Designing a minibinder against a Bacteroidota ABM domain protein

The target is an ABM domain-containing protein from Bacteroidota, and the sequence used may be just one domain of it. The site is a largely hydrophobic pocket between its strands and helices, bordered by charged side chains and a proline-rich loop.

Target sequence: MNAVKVEYTIKPEYRETNKKNIRRVMEALRLHPIAGMQYATFTDEQNPDTFIHINMARDEATMAKLNDVGEFQDFRKALKESHPLSPPKQTKLNLVDAGFKLS

The starting binder is a helical protein of 78 residues: MSLAQRILDLIRRIEDDADEEAADELQDIFIALIFTGQPEKAMRDVREVGGGPEAEERFRRAFDAMGTPESIIEALRQ

The two are predicted to dock like this:
């Protein structure tokens, strides 16, 4: 099991575009799931321009399949070009347990 | 060309020529690695392909400075 948190802060004027791009990524993943990967994105309740992505995947190879998703490629390019106030930062996570099935 | 060789080629261009286009491409690669949990694997691969700890150190310096192409250039040319 591999799990990561990715956190970044965007400019306020990019907030709605970033959400729209993320919704397209998640719709693509709902239509064409990557087996063994669970992916969700949140905003910080106290900092609405801070985005937190949680990705849990069976292994490194499974998580890397996200790079083949066109909507994800578009999201990454647009995020970079928006010149975030804080660039993406990864934290590796170790699973303690989950109340849902991770497959 | 492996991703590790491409990274090393981009680093060399930045070190030799302050190549802003290479720094922009390297930033793209770093962002992709961040979102897919791959930075440590990429660093190990760069160490292996680049012949040892010097290559790994150059990767780490660039990666820590990834906020802009300019900060990558500054980090690699210090």
């Amino acid at each position: 099991m591999n799990a990561v948190k990715v956190e970044y802060t965007i400019k306020p004027e990019y907030r709605e575009t970033n959400k729209k791009n993320i919704r397209r990524v998640m719709e693509a993943l709902r239509l064409h799931p990557i087996a063994g990967m669970q992916y969700a994105t949140f905003t910080d309740e106290q900092n609405p321009d801070t985005f937190i992505h949680i990705n849990m995947a069976r292994d490194e190879a499974t998580m890397a399949k996200l790079n083949d998703v066109g909507e994800f490629q578009d999201f990454r390019k647009a995020l970079k070009e928006s010149h975030p106030l804080s660039p993406p930062k990864q934290t590796k996570l170790n699973l303690v347990d989950a109340g849902f099935k991770l497959s | 060309m492996s991703l590790a060789q491409r990274i090393l080629d981009l680093i060399r261009r930045i070190e030799d020529d302050a190549d802003e286009e290479a720094a922009d491409e390297l930033q793209d690669i770093f962002i992709a690695l961040i979102f897919t949990g791959q930075p440590e694997k990429a660093m190990r691969d760069v160490r292996e392909v680049g012949g040892g700890p010097e290559a790994e150190e150059r990767f780490r310096r660039a990666f820590d400075a990834m906020g802009t192409p300019e900060s990558i250039i500054e980090a690699l040319r210090q």

All structures and binding outcomes here come from prediction, and none has been measured. Each step makes one or more replacements in the reference, the best design so far, and is compared with it.

Step 1 changes the binder's second helix: Asp28 to Tyr, Ile31 to Val and Phe35 to Leu. Asp28 forms a salt bridge with target Lys80, Ile31 lies against target Arg76 and Lys80, and Phe35 sits among target Val6, Tyr8, His53, Phe72, Phe75, Arg76, Leu79 and Pro88. Of the two designs, the reference is predicted to be by far the better binder. The variant has no reliable pose. Removing a charge while shrinking two hydrophobic side chains may cost too much, but their effects cannot be separated.

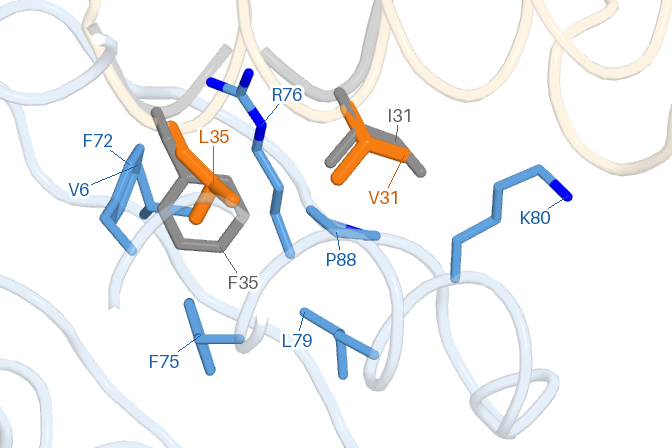
Binder Phe35 to Leu and Ile31 to Val near target Val6, Phe72, Arg76 and Lys80, with old side chains gray, new ones orange and target residues blue. The close-ups each come from a single predicted structure, whose polar contacts are dashed; the text follows the consensus of the predictions, so the two can differ.

Step 2 pairs Phe35 to Tyr, in the pocket, with Lys41 to Asn, in the third helix, where the lysine grazes target Glu60. The model expects binding to fall. Asn41 hydrogen-bonds to Glu60, but Tyr35 loses target Tyr8 and Leu79. The hydroxyl may fit poorly in such nonpolar surroundings, though either replacement could contribute.

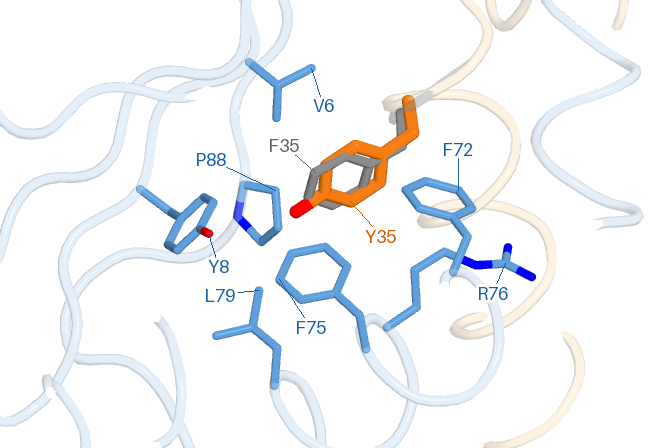
Binder Phe35 to Tyr among target Val6, Tyr8, Phe72 and Leu79.

Step 3 makes Ile31 to Val and Gln38 to Glu. Ile31 touches target Arg76 and Lys80, while Gln38, in the loop after the second helix, brushes target Glu60 and Gln90. The predicted result is no real gain or loss, so the reference stays. Val31 keeps only Arg76. Glu38 forms a salt bridge with target Lys92 but sits near the like-charged Glu60, so attraction and repulsion may cancel.

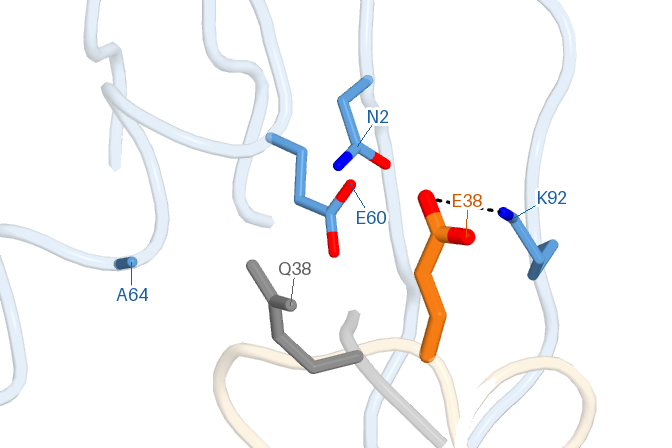
Binder Gln38 to Glu near target Glu60 and Lys92.

Step 4 is Phe35 to Leu alone, replacing the ring in the pocket. Between variant and reference, the better predicted binder is the reference. Leucine keeps target Val6, Phe72 and Arg76 but loses Tyr8, His53, Phe75, Leu79 and Pro88. Hydrophobic character alone seems insufficient without the ring's reach and flat shape.

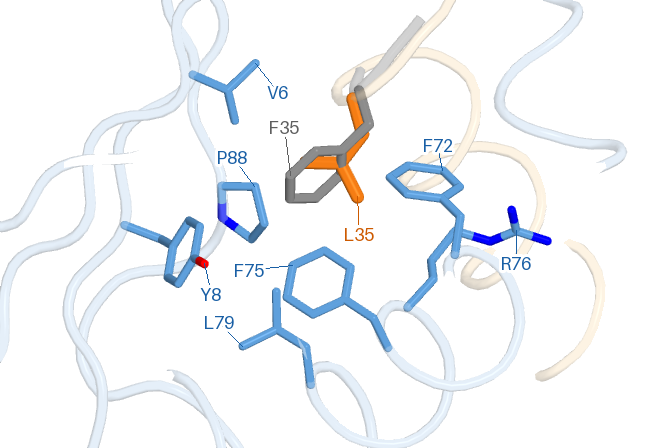
Binder Phe35 to Leu among target Val6, Tyr8, Phe72, Phe75 and Leu79.

Step 5 is Met66 to Phe, at a position in a later binder loop that has no steady contact with the target. The model expects binding to rise, and the variant becomes the reference. Phe66 rests against target Pro87 and Pro88. Aromatic rings stack well on prolines, which probably gives the binder an additional hold beside the pocket.

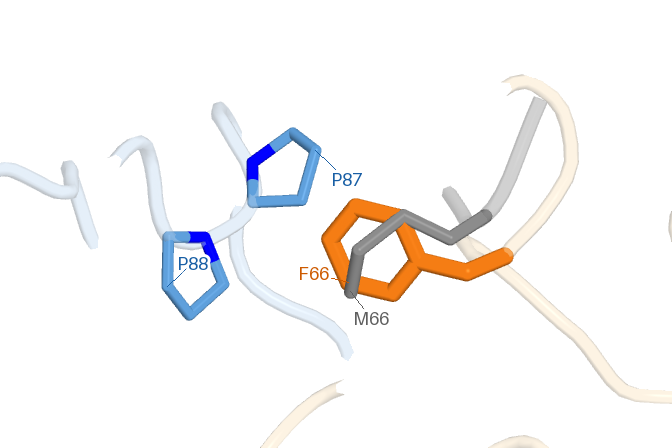
Binder Met66 to Phe beside target Pro87 and Pro88.

Step 6 is Phe35 to Ile, again replacing the pocket ring. This variant is dropped, with far worse predicted binding. Ile35 reaches only target Phe72 and Arg76. Binder Ile31 also loses target Arg76, and binder Thr36 loses target Met63 and Asn67. A short side chain branched near the backbone apparently underfills the pocket and unsettles its neighbors.

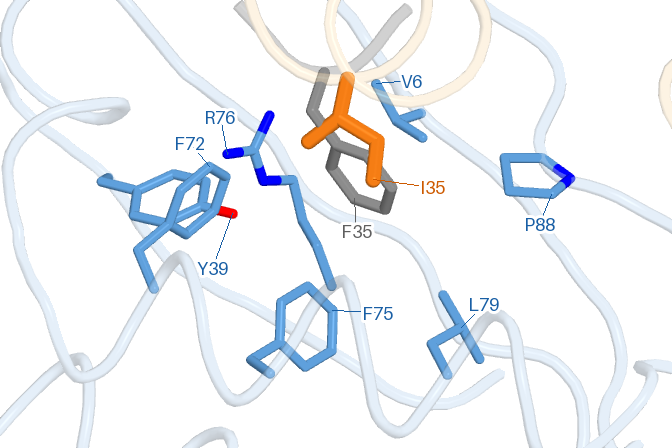
Binder Phe35 to Ile among target Val6, Phe72, Phe75 and Arg76.

Step 7 combines Ile34 to Ala, Val49 to Leu and Ile72 to Leu. Ile34 touches target Val6, Pro88 and Gln90, and its backbone hydrogen-bonds to Gln90. The other two, in the third and fifth helices, have no steady target contact. Of the two designs, the variant is predicted to bind better, and all three replacements carry forward.

Ala34 keeps Pro88 and the backbone bond, and both leucines stay off the interface. Binder Asp64 gains a salt bridge with target Lys89, and binder Thr68 meets target His83. Meanwhile binder Phe35 loses target Arg76, and binder Glu40 loses its salt bridge with target Lys92. The binder may settle closer to the proline-rich loop, but no single replacement can be credited.

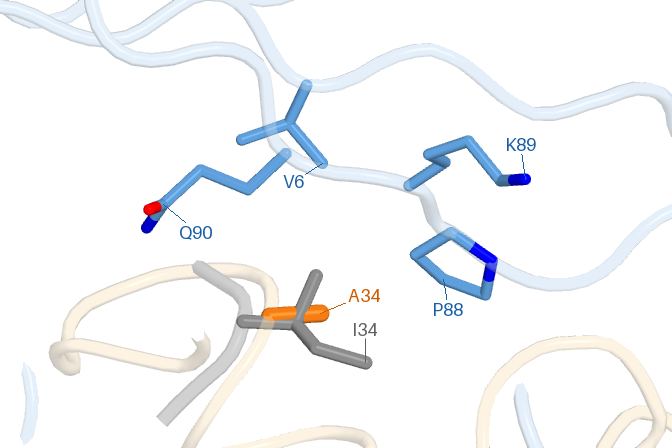
Binder Ile34 to Ala near target Val6, Pro88 and Gln90.

Step 8 makes Asp24 to Gly, Asp28 to Glu and Gln38 to Ala. Both aspartates form salt bridges with target Lys80, and Gln38 now lies against target Glu60 and hydrogen-bonds to Lys92. The model expects binding to hold, and the reference is unchanged. Glu28 preserves its salt bridge, Gly24 hydrogen-bonds to Lys80 through its backbone, and Ala38 only skims target Gln90. These polar positions seem fairly tolerant, perhaps because an acid still meets Lys80.

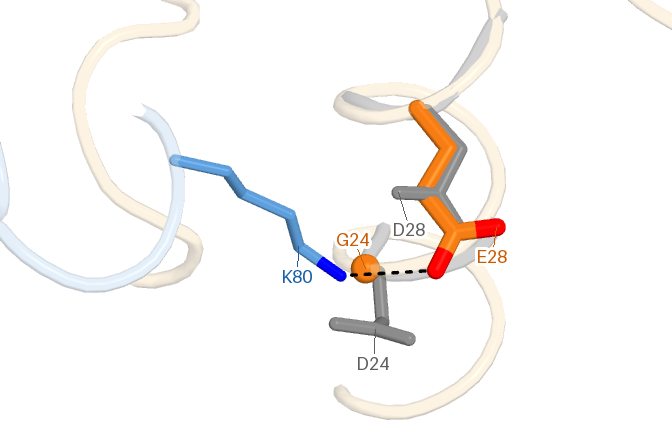
Binder Asp28 to Glu and Asp24 to Gly beside target Lys80.

Step 9 makes Phe35 to Tyr, Phe66 to Leu and Gly67 to Lys. Phe35 fills the pocket, Phe66 covers target Pro87 and Pro88, and Gly67 lightly touches target Lys80, His83, Pro84 and Pro87. The variant is set aside as a far worse predicted binder. It has no dependable placement on the target. Disturbing both aromatic contacts is a plausible cause, and the new lysine may also repel Lys80.

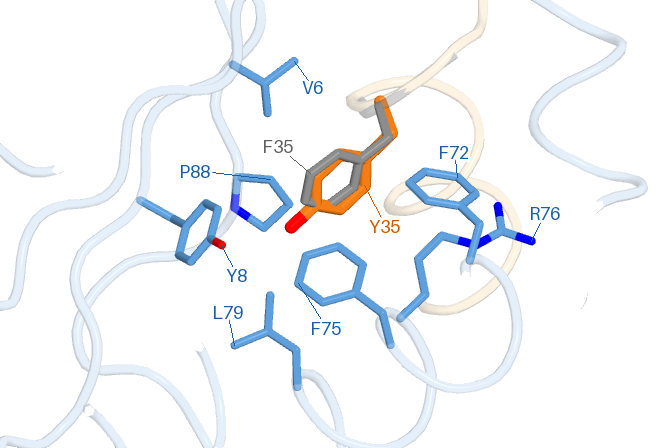
Binder Phe35 to Tyr among target Val6, Tyr8, Phe75 and Leu79.

Step 10 pairs Phe35 to Val, in the pocket, with Phe66 to Trp, on the target's proline pair. Of the two designs, the reference is predicted to bind much better. Again no reliable pose emerges. Valine is smaller than the leucine and isoleucine already tried at 35, so an underfilled pocket is likely, and tryptophan at 66 cannot be judged separately.

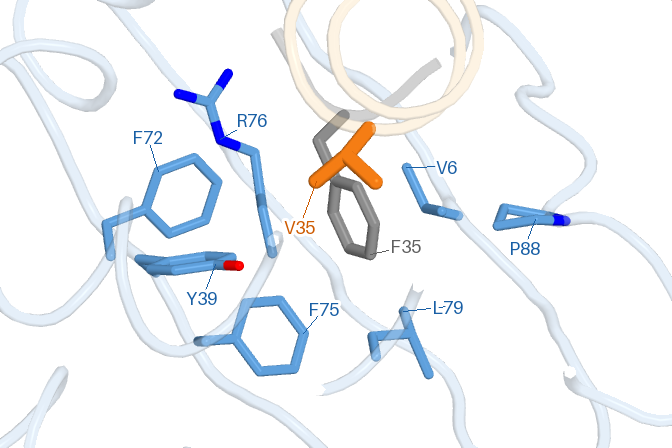
Binder Phe35 to Val among target Val6, Phe72, Phe75 and Leu79.

Step 11 is Pro39 to Ile, at the start of the binder's third helix, where the proline touches target Gln90. The model expects binding to fall sharply. Ile39 still touches Gln90, and binder Glu40 gains a hydrogen bond to it. However, binder Ala34 loses both target Pro88 and its backbone bond to Gln90, and binder Thr36 loses target Leu66. Proline's rigid backbone probably holds the preceding turn in shape.

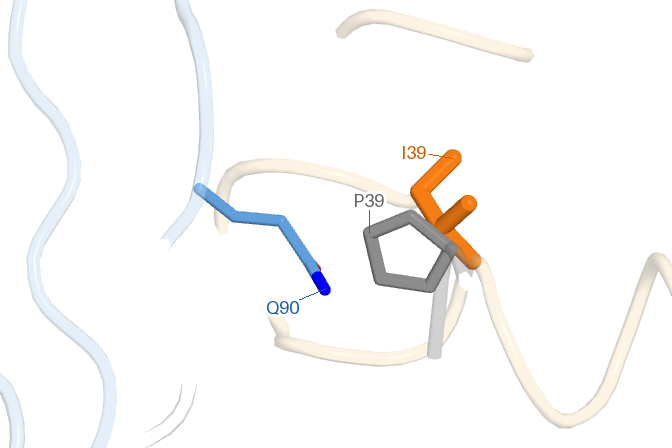
Binder Pro39 to Ile beside target Gln90.

Step 12 combines Phe63 to Arg, in the fourth helix, with Gly67 to Thr. Phe63 grazes target Pro87, and Gly67 has only slight contact with the proline-rich loop and target Lys80. This variant is kept as the new reference, with better predicted binding. Arg63 remains marginal, whereas Thr67 fits against target Pro84, Ser86 and Pro87. Binder Leu33 gains a backbone hydrogen bond to target Gln90, and the salt bridge from binder Asp64 to target Lys89 disappears. Threonine filling space along the loop is a likely explanation, although it is not tested alone.

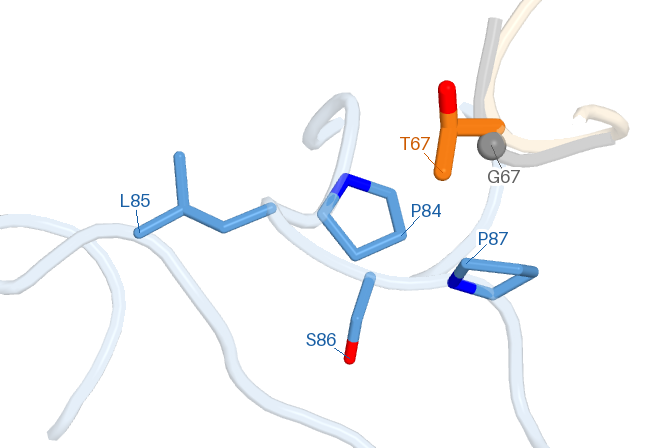
Binder Gly67 to Thr against target Pro84, Ser86 and Pro87.

Step 13 makes Phe35 to Tyr, in the pocket, and Gln38 to Leu, where the glutamine contacts target Glu60 and Lys92. Between the two designs, the reference is the far better predicted binder. The model cannot place the variant with confidence. Every variant carrying Tyr35 has lost ground, which casts suspicion on the hydroxyl, but leucine between two charged residues could add to the cost.

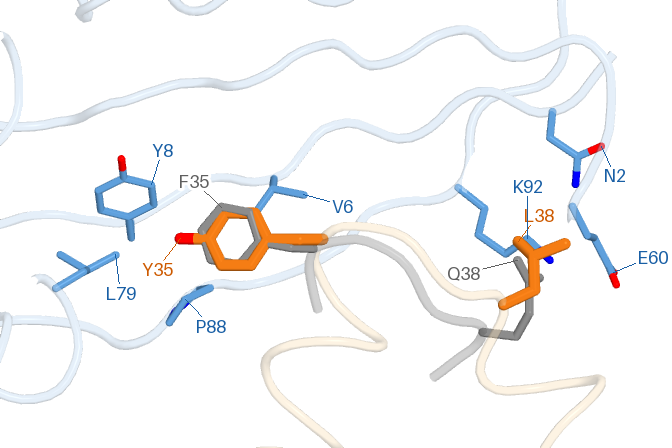
Binder Phe35 to Tyr and Gln38 to Leu near target Val6, Tyr8, Glu60 and Lys92.

Step 14 is Pro39 to Ala, at the position touching target Gln90. The model expects binding to drop steeply. Ala39 still touches Gln90, the backbones of binder Gln38 and Ala39 now hydrogen-bond to it, and binder Ala32 reaches target Arg76. Yet binder Leu33 and Ala34 lose their backbone bonds to Gln90, and binder Thr36 loses target Leu66. Since small and large replacements both fare badly, proline's backbone geometry seems to matter more than size.

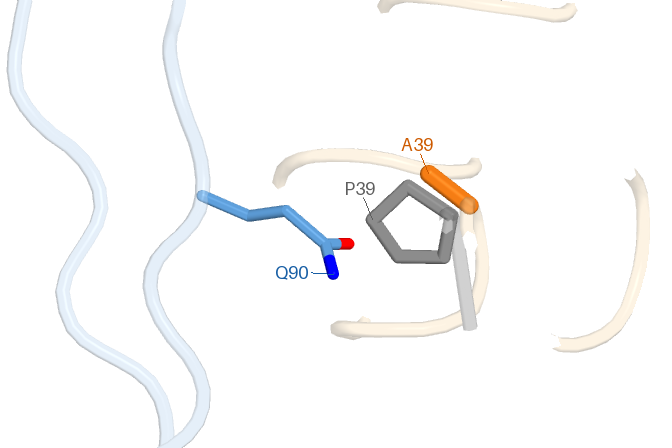
Binder Pro39 to Ala beside target Gln90.

Step 15 makes Pro39 to Ala, Phe66 to Arg and Thr67 to Ala. Pro39 touches target Gln90, while Phe66 and Thr67 line the proline-rich loop. The variant is discarded, with much weaker predicted binding. The contacts around Gln90 rearrange as in step 14. Arg66 touches target Pro87 and hydrogen-bonds to the backbone of Pro88, and Ala67 keeps only Pro87. Losing Pro39 could explain the result by itself, so the other two replacements remain hard to judge.

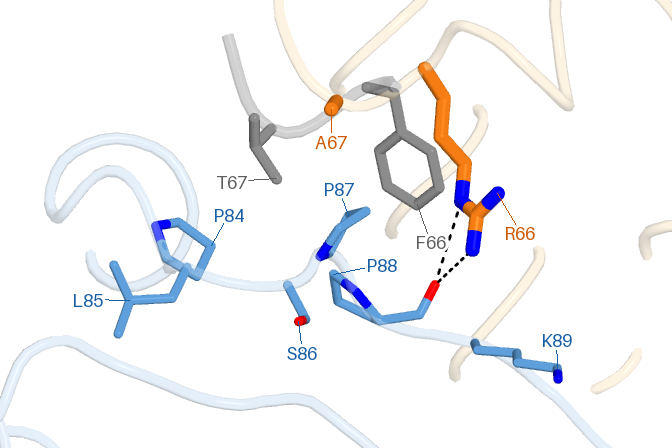
Binder Thr67 to Ala and Phe66 to Arg along target Pro84, Ser86, Pro87 and Pro88.

Step 16 pairs Phe35 to Ser, in the pocket, with Thr68 to Tyr, where the threonine rests on target His83. Of the two designs, the reference is predicted to bind far better. The variant yields no trustworthy pose. A small polar serine would leave the hydrophobic pocket mostly empty, which probably masks any effect of Tyr68.

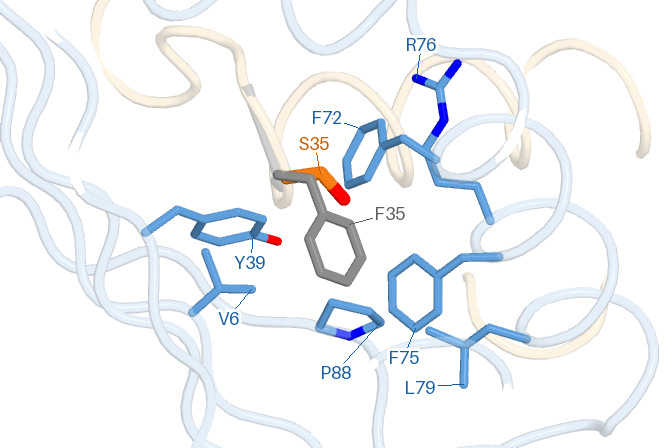
Binder Phe35 to Ser near target Val6, Phe72 and Leu79, with the variant laid onto the earlier design's pose.

Step 17 makes Gly37 to Gln and Ala65 to Trp, both in binder loops. The Gly37 backbone hydrogen-bonds to target Gln90, and Ala65 brushes target Pro87. The model expects binding to fall a long way. Gln37 keeps the backbone bond, Trp65 finds no steady contact, and binder Ile31 gains target Pro88. Binder Leu33 loses its bond to Gln90, and binder Gln38 its bond to target Lys92. The turn may need glycine's flexibility, but these modest contact changes do not explain so large a loss.

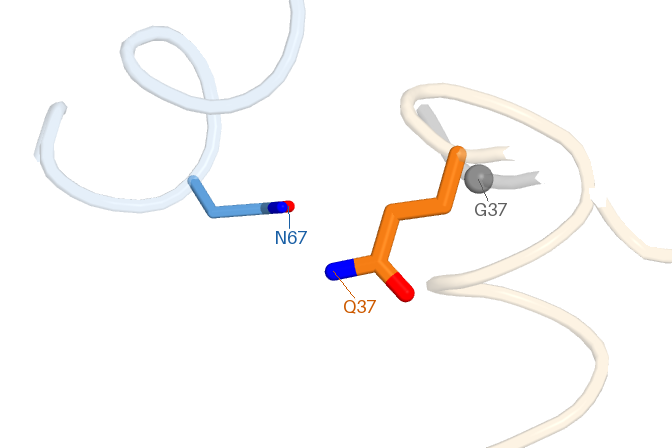
Binder Gly37 to Gln beside target Asn67.

The best design overall is the step 12 variant, which carries Ile34 to Ala, Val49 to Leu, Phe63 to Arg, Met66 to Phe, Gly67 to Thr and Ile72 to Leu. It is predicted to bind far better than the starting design, with a confidently modelled interface.

Final sequence: MSLAQRILDLIRRIEDDADEEAADELQDIFIALAFTGQPEKAMRDVRELGGGPEAEERFRRARDAFTTPESLIEALRQ

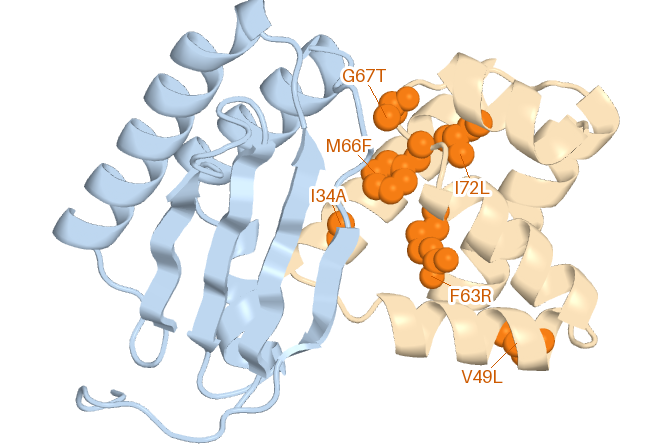
The whole final complex, with the target pale blue, the binder pale orange and side chains that differ from the start as orange spheres.

For this target, the predictions favor phenylalanine at binder position 35, filling the pocket lined by target Val6, Tyr8, His53, Phe72, Phe75, Leu79 and Pro88. Beside it, binder Thr36 meets target Met63, Leu66, Asn67 and Phe72, though no alternative is tested there. They also favor proline at 39, and more tentatively glycine at 37, in a turn whose backbone hydrogen-bonds to target Gln90. Alanine is enough at 34. Against the target's proline-rich loop, they favor phenylalanine at 66 and probably a compact side chain such as threonine at 67.

The edges appear more forgiving, with aspartate or glutamate at 28 facing target Lys80 and several side chains tolerated at 38. The predictions argue against smaller or hydroxyl-bearing side chains at 35 and against replacing Pro39, even when new hydrogen bonds appear in exchange.